Designing a nanobody against a type-4 uracil-DNA glycosylase

A lone methionine sits among alanines, valines and prolines on a largely helical patch of the type-4 uracil-DNA glycosylase from Actinomycetes. That patch is the target site for a 123-residue nanobody. Every structure and binding effect described here is computed, and none is measured.

Target sequence: MVAAPRPPRFDAMTDDAALEVARVAAAAPDWPMLAAVNRPCVACPELAATRQHVVVGDVPAGGRPRFALVGEAPGATEDDTGRPFVGRSGALLDQLLGEAGLSRAEAAVLNIVKCRPPGNRTPRTPEVARCSGWLRRQLELLDPPVVVALGLSSAKWFLGPRTVLAQVRARPHAVGGRAVWATYHPSAAIRFGPNGAPRAGLLADLRAVAGTLA

Starting nanobody: QVQLQESGGGLVQAGGSLRLSCTASGRSISDFVVGWFRQAPGKDREFVAAISRTGDYTDNAGSVKGRFTISRDNAKNTVYLQMNSLKPEDTAVYYCAALAVGLRSGLAGRLYWGQGTQVTVSS

Computed backbone of the complex, before any changes:
């Protein structure tokens, strides 16, 4: 019996939706225009059918942010409100930022995927690829000198698909003229409890980031 | 293939008001997200306001928040900038810009600029 052929791998360079997002995003001259063209995005039909909001991200008033926080995707609270990191994970993130001497008010707060996946499932490879044009342009326009990638999905977006979080955290990586730090997602810090390694590691990494910004 | 024409600029006393218009020809303005930008002599072009295709989302630069209002009338193929409580610092050439959106649009990702209209605010 002949084995079935494996399906071809997704290729963002030939995907019409990914190419259209990249083209529209690249043409936006600033953050407000980029946000305005991002909000009606329907590049991911399943996500567009189930989300309430495209959560474009939050930026500090005026000027270049001191750093960017980049997570995975909106959860239920974020989808309801249209704002990033406003649920339980966001509250813990704010607490740990404060303990590290940092504030959300200094940062751009973003995700690699702007739409909530149904049931909070992990975003699929095509969804990440299609949405990438938005994040790339956001980073170009905001030009943060430091990026903090929160969780493995975000770390892989910056550092590559073979990224192992334990091997890359706790130090900066030079990516495209920026310092990229990878660390635990706050949801892992919640899941493993207040005495768990993810919470301690996230706080330690945020303190290290703060030390480089001072 | 799309042409944008700004109008409504001129000389106005501080505290006064003007309404700028950006009228599209060649294609419906409803295919575009539209922004207003301004450039004062010796300065970089800066964002003033933006409006979504349907008008359900707008954004304003902090320096003009509460004083300027962007709006659109797609039936007239026009986007407006109502400028109130004008200050000498608002003196600039004002440009509209239209960015084609929609993954089914043949023009998606094209950005069009008008030629600009001068606004001068005297004290």
């Amino acid at each position: 019996m002949v084995a079935a052929p494996r399906p071809p791998r997704f290729d963002a360079m030939t995907d019409d939706a990914a190419l259209e997002v990249a083209r529209v995003a690249a043409a936006a001259p600033d953050w407000p225009m980029l946000a305005a063209v991002n909000r009606p995005c329907v590049a991911c039909p399943e996500l567009a059918a189930t989300r309430q909001h495209v959560v474009v991200g939050d930026v500090p008033a005026g000027g270049r942010p001191r750093f960017a926080l980049v997570g995975e995707a909106p959860g239920a609270t974020e989808d309801d409100t249209g704002r990033p990191f406003v649920g339980r994970s966001g509250a813990l993130l704010d607490q740990l930022l404060g303990e590290a001497g940092l504030s959300r008010a200094e940062a751009a707060v973003l995700n690699i995927v702007k739409c909530r996946p149904p049931g909070n499932r992990t975003p699929r490879t095509p969804e990440v690829a299609r949405c990438s044009g938005w994040l790339r342009r956001q980073l170009e326009l905001l030009d943060p000198p430091v990026v903090v990638a929160l969780g493995l999905s975000s770390a892989k977006w910056f550092l590559g698909p073979r990224t192992v979080l334990a091997q890359v955290r706790a130090r900066p990586h030079a990516v495209g003229g920026r310092a990229v730090w990878a660390t635990y997602h706050p949801s892992a810090a919640i899941r493993f409890g207040p005495n768990g390694a993810p919470r301690a590691g996230l706080l330690a990494d945020l303190r290290a980031v703060a030390g480089t910004l001072a | 293939q799309v042409q944008l024409q700004e109008s409504g600029g001129g000389l106005v006393q501080a505290g006064g008001s003007l309404r700028l218009s950006c009228t599209a020809s060649g294609r419906s303005i409803s295919d575009f997200v539209v922004g207003w930008f301004r450039q004062a002599p010796g300065k970089d072009r800066e964002f003033v306001a933006a409006i979504s295709r349907t008008g359900d989302y707008t954004d304003n630069a902090g320096s003009v928040k509460g004083r300027f209002t962007i709006s659109r009338d797609n039936a007239k193929n026009t986007v407006y900038l109502q400028m109130n409580s004008l200050k000498p610092e608002d003196t600039a050439v004002y440009y509209c810009a239209a960015l084609a959106v929609g993954l089914r649009s043949g023009l998606a990702g094209r950005l069009y600029w008008g030629q600009g209209t001068q606004v001068t605010v005297s004290s």

Residues are numbered sequentially along each chain, not by an antibody scheme. Each trial mutates the current lead, initially the starting nanobody, and is judged against it.

1. The binder's Val33, in CDR1, rests on target Ala36 and Val37, while its Leu103, in CDR3, lies against target Glu20 and Ala43. Should I expect V33I with L103G to leave binding intact, or change it? The prediction is a large change for the worse, and the mutations are dropped. The model can no longer place the nanobody reliably. Glycine removes a nonpolar side chain and isoleucine may crowd the helix, but their effects cannot be separated.

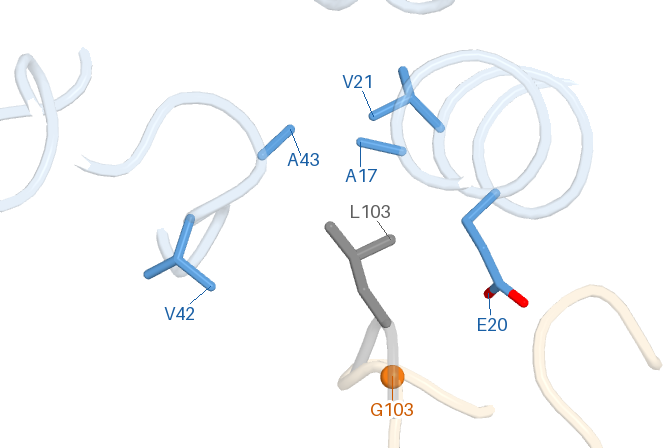
L103G overlaid on the earlier pose, with the old side chain gray, the new residue orange, and target Ala17, Glu20, Val21, Val42 and Ala43 blue. These views use one predicted model apiece and draw its polar contacts as dashes; only those that persist from model to model count as bonds in the text.

2. The binder's Gly35, in CDR1, grazes target Met33, and its Val101, in CDR3, leans on target Val37. Would G35R with V101I be a step backward? Yes, predicted binding worsens greatly, so the current lead stays. No convincing complex emerges. Arginine may be too bulky for the space beside the methionine, although the extra carbon at position 101 could also contribute.

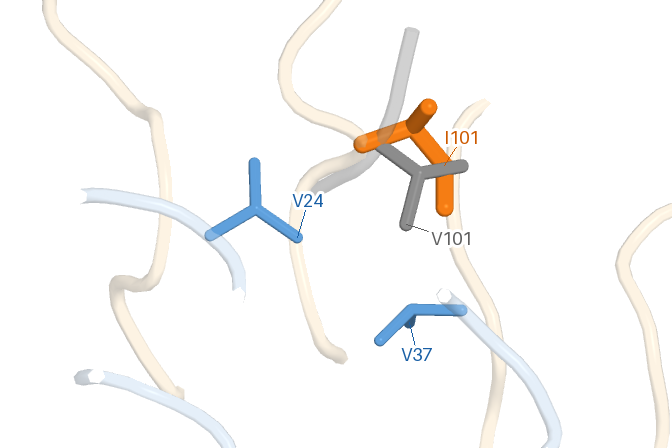
V101I overlaid on the earlier pose, with target Val24 and Val37.

3. In CDR3, Val101 touches target Val37 and Leu111 covers target Pro29. Does V101W with L111I leave binding better or worse? Far worse, by computation, and neither is kept. The binding position becomes uncertain. Tryptophan's double ring may not fit where valine does, or isoleucine may have the wrong shape to cover the proline.

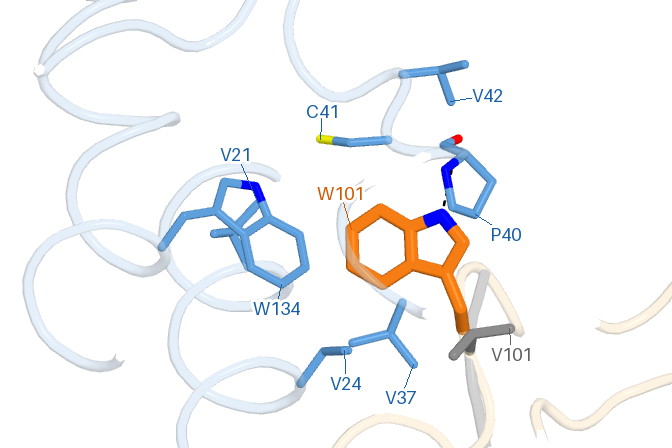
V101W with target residues including Val21, Val24, Val37 and Pro40.

4. Ala97, at the start of CDR3, just reaches target Met33. What is the binding outcome of A97P? A predicted reduction, so alanine stays. Proline keeps the faint methionine contact, but binder Val101 comes away from target Val37. Proline restricts the backbone and lacks an amide hydrogen, so it may shift the loop further along.

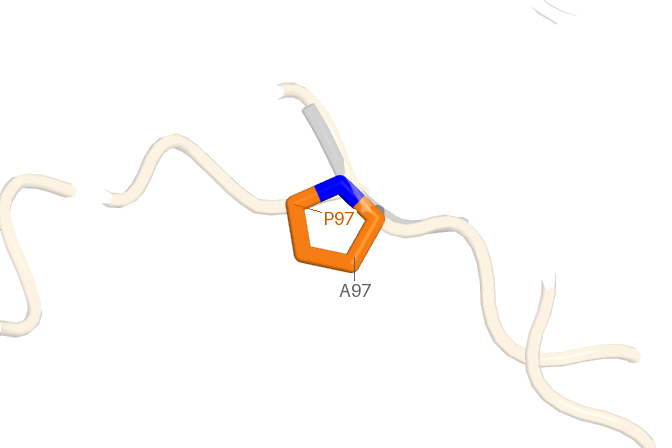
A97P, with no target residue near enough to be drawn.

5. The binder's Leu111 sits against Pro29 in a target loop. How would you characterise the effect of L111V? Very unfavourable: modelled binding suffers badly, and leucine is retained. The variant finds no dependable placement. Valine is shorter and, like isoleucine, branches next to the backbone, which suggests that covering the proline takes leucine's reach and shape.

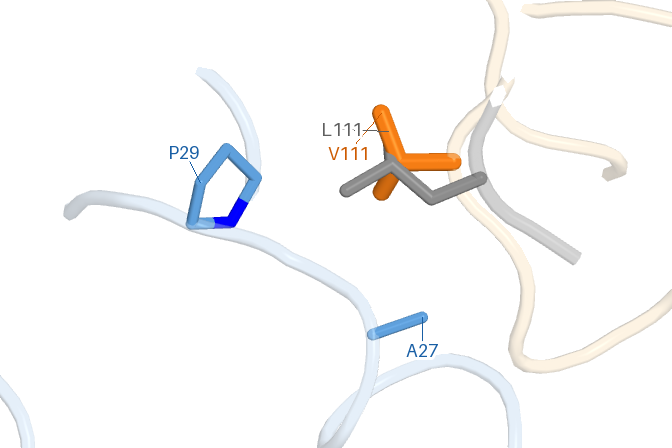
L111V with target Ala27 and Pro29.

6. Gly109, in CDR3, lightly brushes target Arg23, Val24 and Ala27. Should I expect binding to survive G109D unchanged? No, it is predicted to become much worse, and glycine stays. No clear bound arrangement is found. A salt bridge to the arginine might seem possible, but aspartate probably crowds the helix and brings charge against two nonpolar residues.

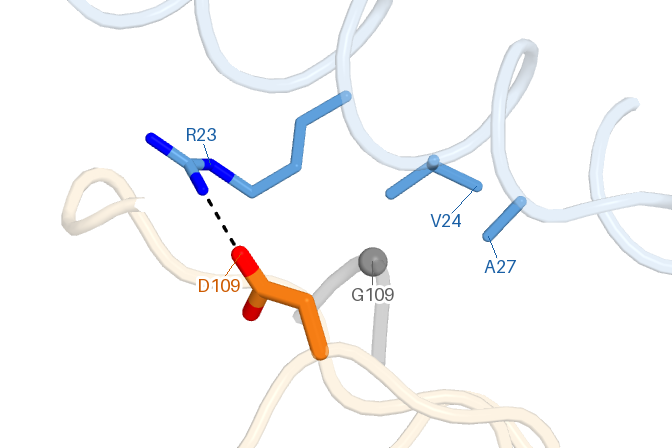
G109D with target Arg23, Val24 and Ala27.

7. Arg53, in CDR2, has no lasting contact with the target. Would R53E set the binder back? No, it is a predicted step forward, and this variant becomes the current lead. Glu53 makes only glancing contact with target Pro40, too little to explain the gain. Reversing the charge may suit the neighbourhood of target Arg39, though no salt bridge appears.

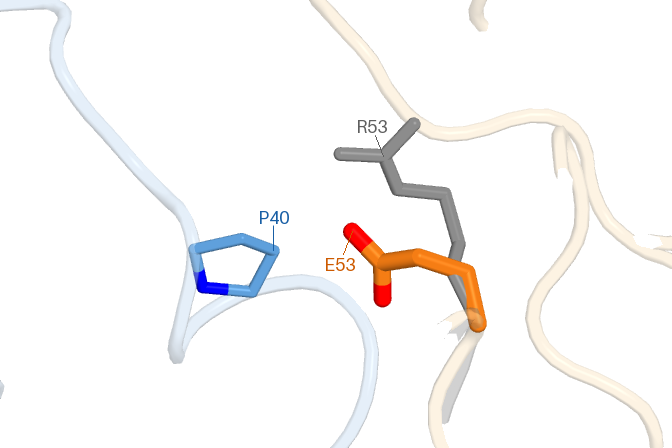
R53E with target Pro40.

8. Arg104, in CDR3, also lacks a consistent partner on the target. Is binding better or worse with R104F? Better, in the prediction, and the mutation is carried forward. Phe104 lies against target Asp16 and Glu20, and binder Leu103 gains target Val24. The binder's Val101 moves from target Val37 to Pro40, its Ala50 gains target Pro32, and its Phe37 loses target Met33. Although arginine looks the natural partner for acidic residues, a rigid ring may settle better on their carbon atoms.

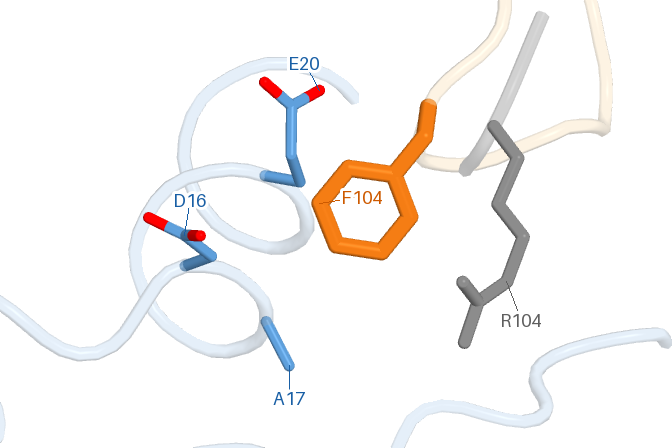
R104F with target Asp16, Ala17 and Glu20.

9. The binder's Val33 now touches target Met33, Ala36 and Val37, and its Leu103 nestles among target Glu20, Val21, Val24 and Ala43. What comes of V33T with L103N? A large reduction in expected binding, so both are discarded. Thr33 keeps valine's partners, whereas Asn103 only skims the surface. Binder Ala50 and Asp59 leave target Pro32, while binder Phe37 and Val101 return to their earlier partners. Lost nonpolar packing at position 103 is a plausible cause, but this pair cannot establish it.

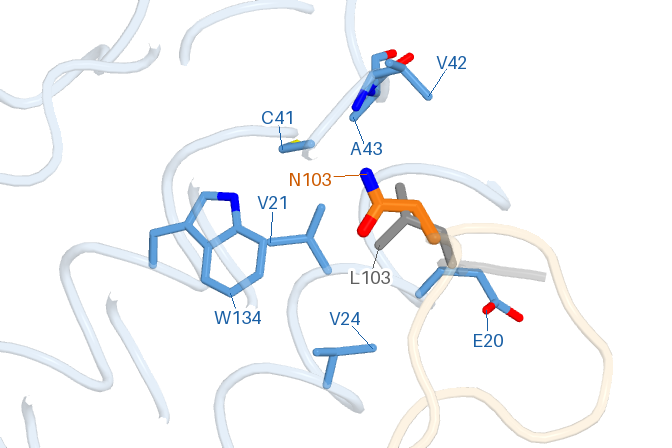
L103N with target residues including Glu20, Val21, Val24 and Ala43.

10. Gly102, in CDR3, makes no regular contact with the target. What effect does G102S have? An unfavourable one: computed binding suffers, and the current lead stands. Ser102 brushes target Glu20, while binder Leu103 loses target Val21. With the rest of the loop unchanged, replacing flexible glycine may nudge the leucine out of position.

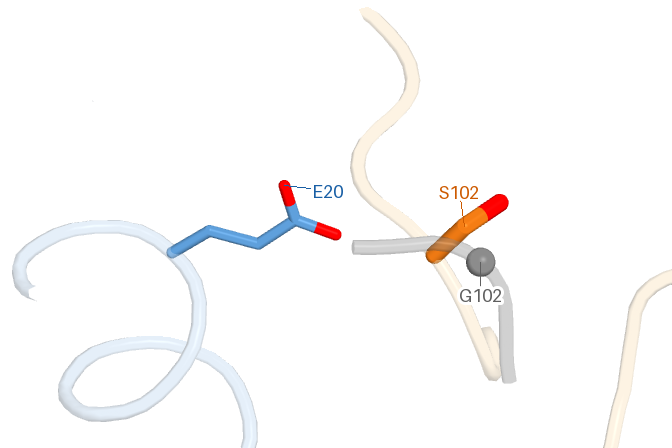
G102S with target Glu20.

11. The binder's Leu103 still contacts target Glu20, Val21, Val24 and Ala43. Should I expect L103N alone to leave binding intact? No, predicted binding falls steeply, and leucine stays. Asn103 forms a backbone hydrogen bond with target Glu20, but binder Phe104 loses target Asp16 and Glu20, and binder Ala50 loses target Pro32. The hydrogen bond apparently cannot replace a nonpolar side chain that also helps seat the neighbouring ring. This mutation could account for trial 9 by itself.

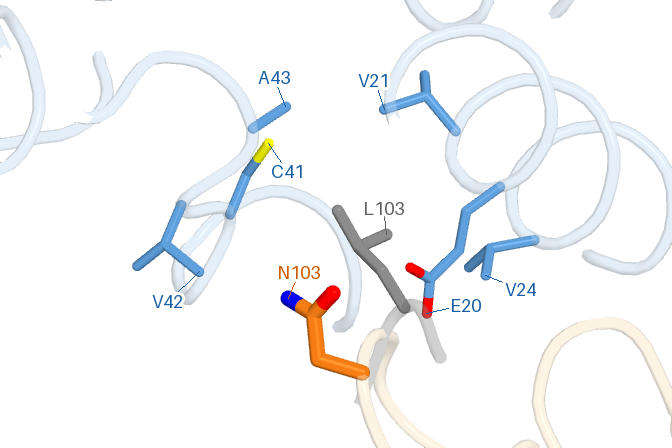
L103N with target Glu20, Val21, Val24, Cys41, Val42 and Ala43.

12. The binder's Phe104 rests on target Asp16 and Glu20. Would F104Y be a step backward? Yes, modelled binding worsens sharply, so phenylalanine remains. Tyr104 holds no stable contact. The binder's Leu103 loses target Val24 and its Ala50 loses target Pro32, although its Phe37 regains target Met33. The added hydroxyl may lack room, or be costly to shield from water.

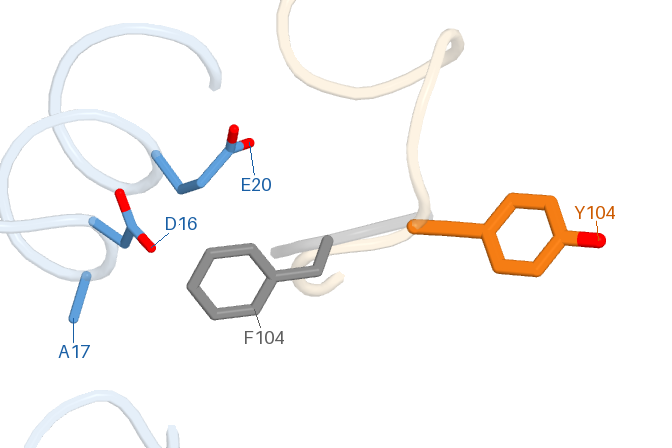
F104Y with target Asp16, Ala17 and Glu20.

13. The binder's Gly35 is in marginal contact with target Met33. Does G35V bind better or worse than the current lead? Much worse, according to the prediction, and it is set aside. As with the variant carrying arginine here, the model settles on no reliable complex. Since valine is uncharged, the likely problem is bulk: glycine seems to leave room for the methionine.

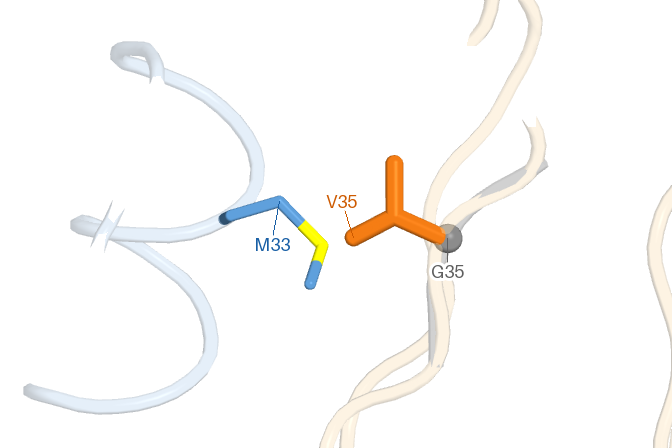
G35V overlaid on the earlier pose, with target Met33.

14. In CDR3, Ala100 grazes target Val37 and Gly102 has no settled partner. What is the binding outcome of A100G with G102S? A predicted improvement, and both enter the current lead. Gly100 just reaches target Val24, and Ser102 makes no persistent contact. Framework Phe37 and Phe47 both gain target Met33, and binder Val101 regains target Val37, while some contacts with target Asp30 and Pro32 go. G102S alone is unfavourable, so A100G makes the difference, by itself or in partnership. Moving the glycine may let the loop bend at a better place.

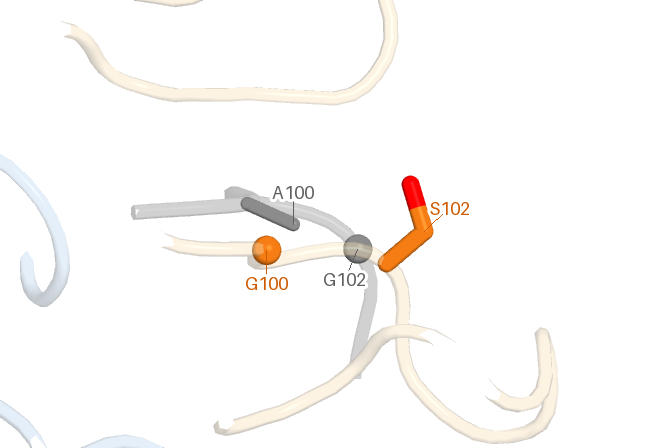
A100G and G102S, with no target residue near enough to be drawn.

15. The binder's Phe104 now covers target Asp16, Ala17 and Glu20, with a backbone hydrogen bond to that glutamate. How would you characterise the reversal F104R? Unfavourable: predicted binding declines, and phenylalanine is kept. Arg104 again finds no steady partner. Binder Leu103 leaves target Ala43 for Asp16 and takes over the hydrogen bond, while binder Phe47 loses target Met33. The ring probably helps hold the loop in register.

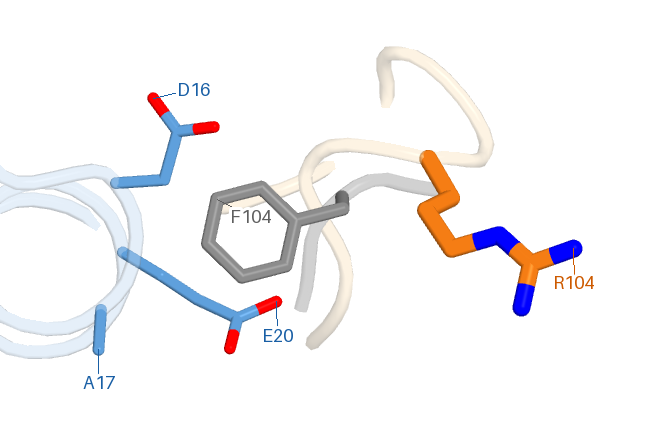
F104R with target Asp16, Ala17 and Glu20.

The best design comes from trial 14. It carries R53E, A100G, G102S and R104F, has a confidently modelled interface, and is predicted to bind far better than the starting nanobody.

Final nanobody: QVQLQESGGGLVQAGGSLRLSCTASGRSISDFVVGWFRQAPGKDREFVAAISETGDYTDNAGSVKGRFTISRDNAKNTVYLQMNSLKPEDTAVYYCAALGVSLFSGLAGRLYWGQGTQVTVSS

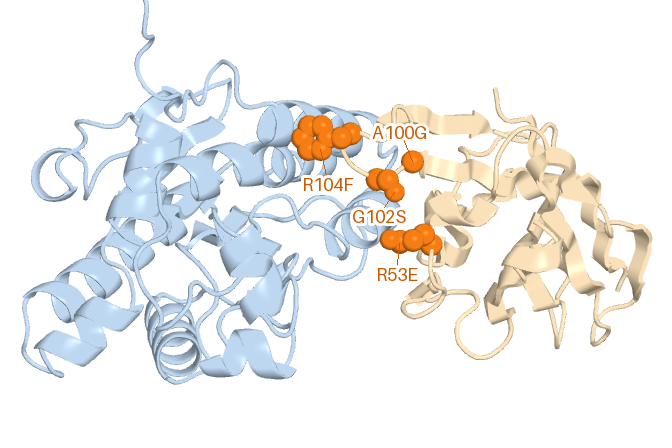
The final complex, with the target pale blue, the binder pale orange and the side chains that differ from the start as orange spheres.

What does this target want from a binder? The predictions favour closely fitted nonpolar side chains, especially in CDR3: Leu103 on target Glu20 and Ala43, Phe104 on target Asp16, Ala17 and Glu20, and leucine at position 111, which starts out against target Pro29. They also prefer glutamate to arginine at binder position 53, and Ser102 when Gly100 accompanies it.

Other binder residues carry the rest of the modelled interface, though none is tested singly. Phe37 and Phe47 meet target Met33, while the binder's Val33, Leu99 and Val101 gather around target Val37, and its Tyr57 hydrogen-bonds to target Arg39.

The predictions argue against adding side chains at binder Gly35 or Gly109, or placing proline at 97, asparagine at 103, tyrosine or arginine at 104, or valine at 111. Even at the acidic end of this site, they favour a well-fitting nonpolar ring over an opposite charge.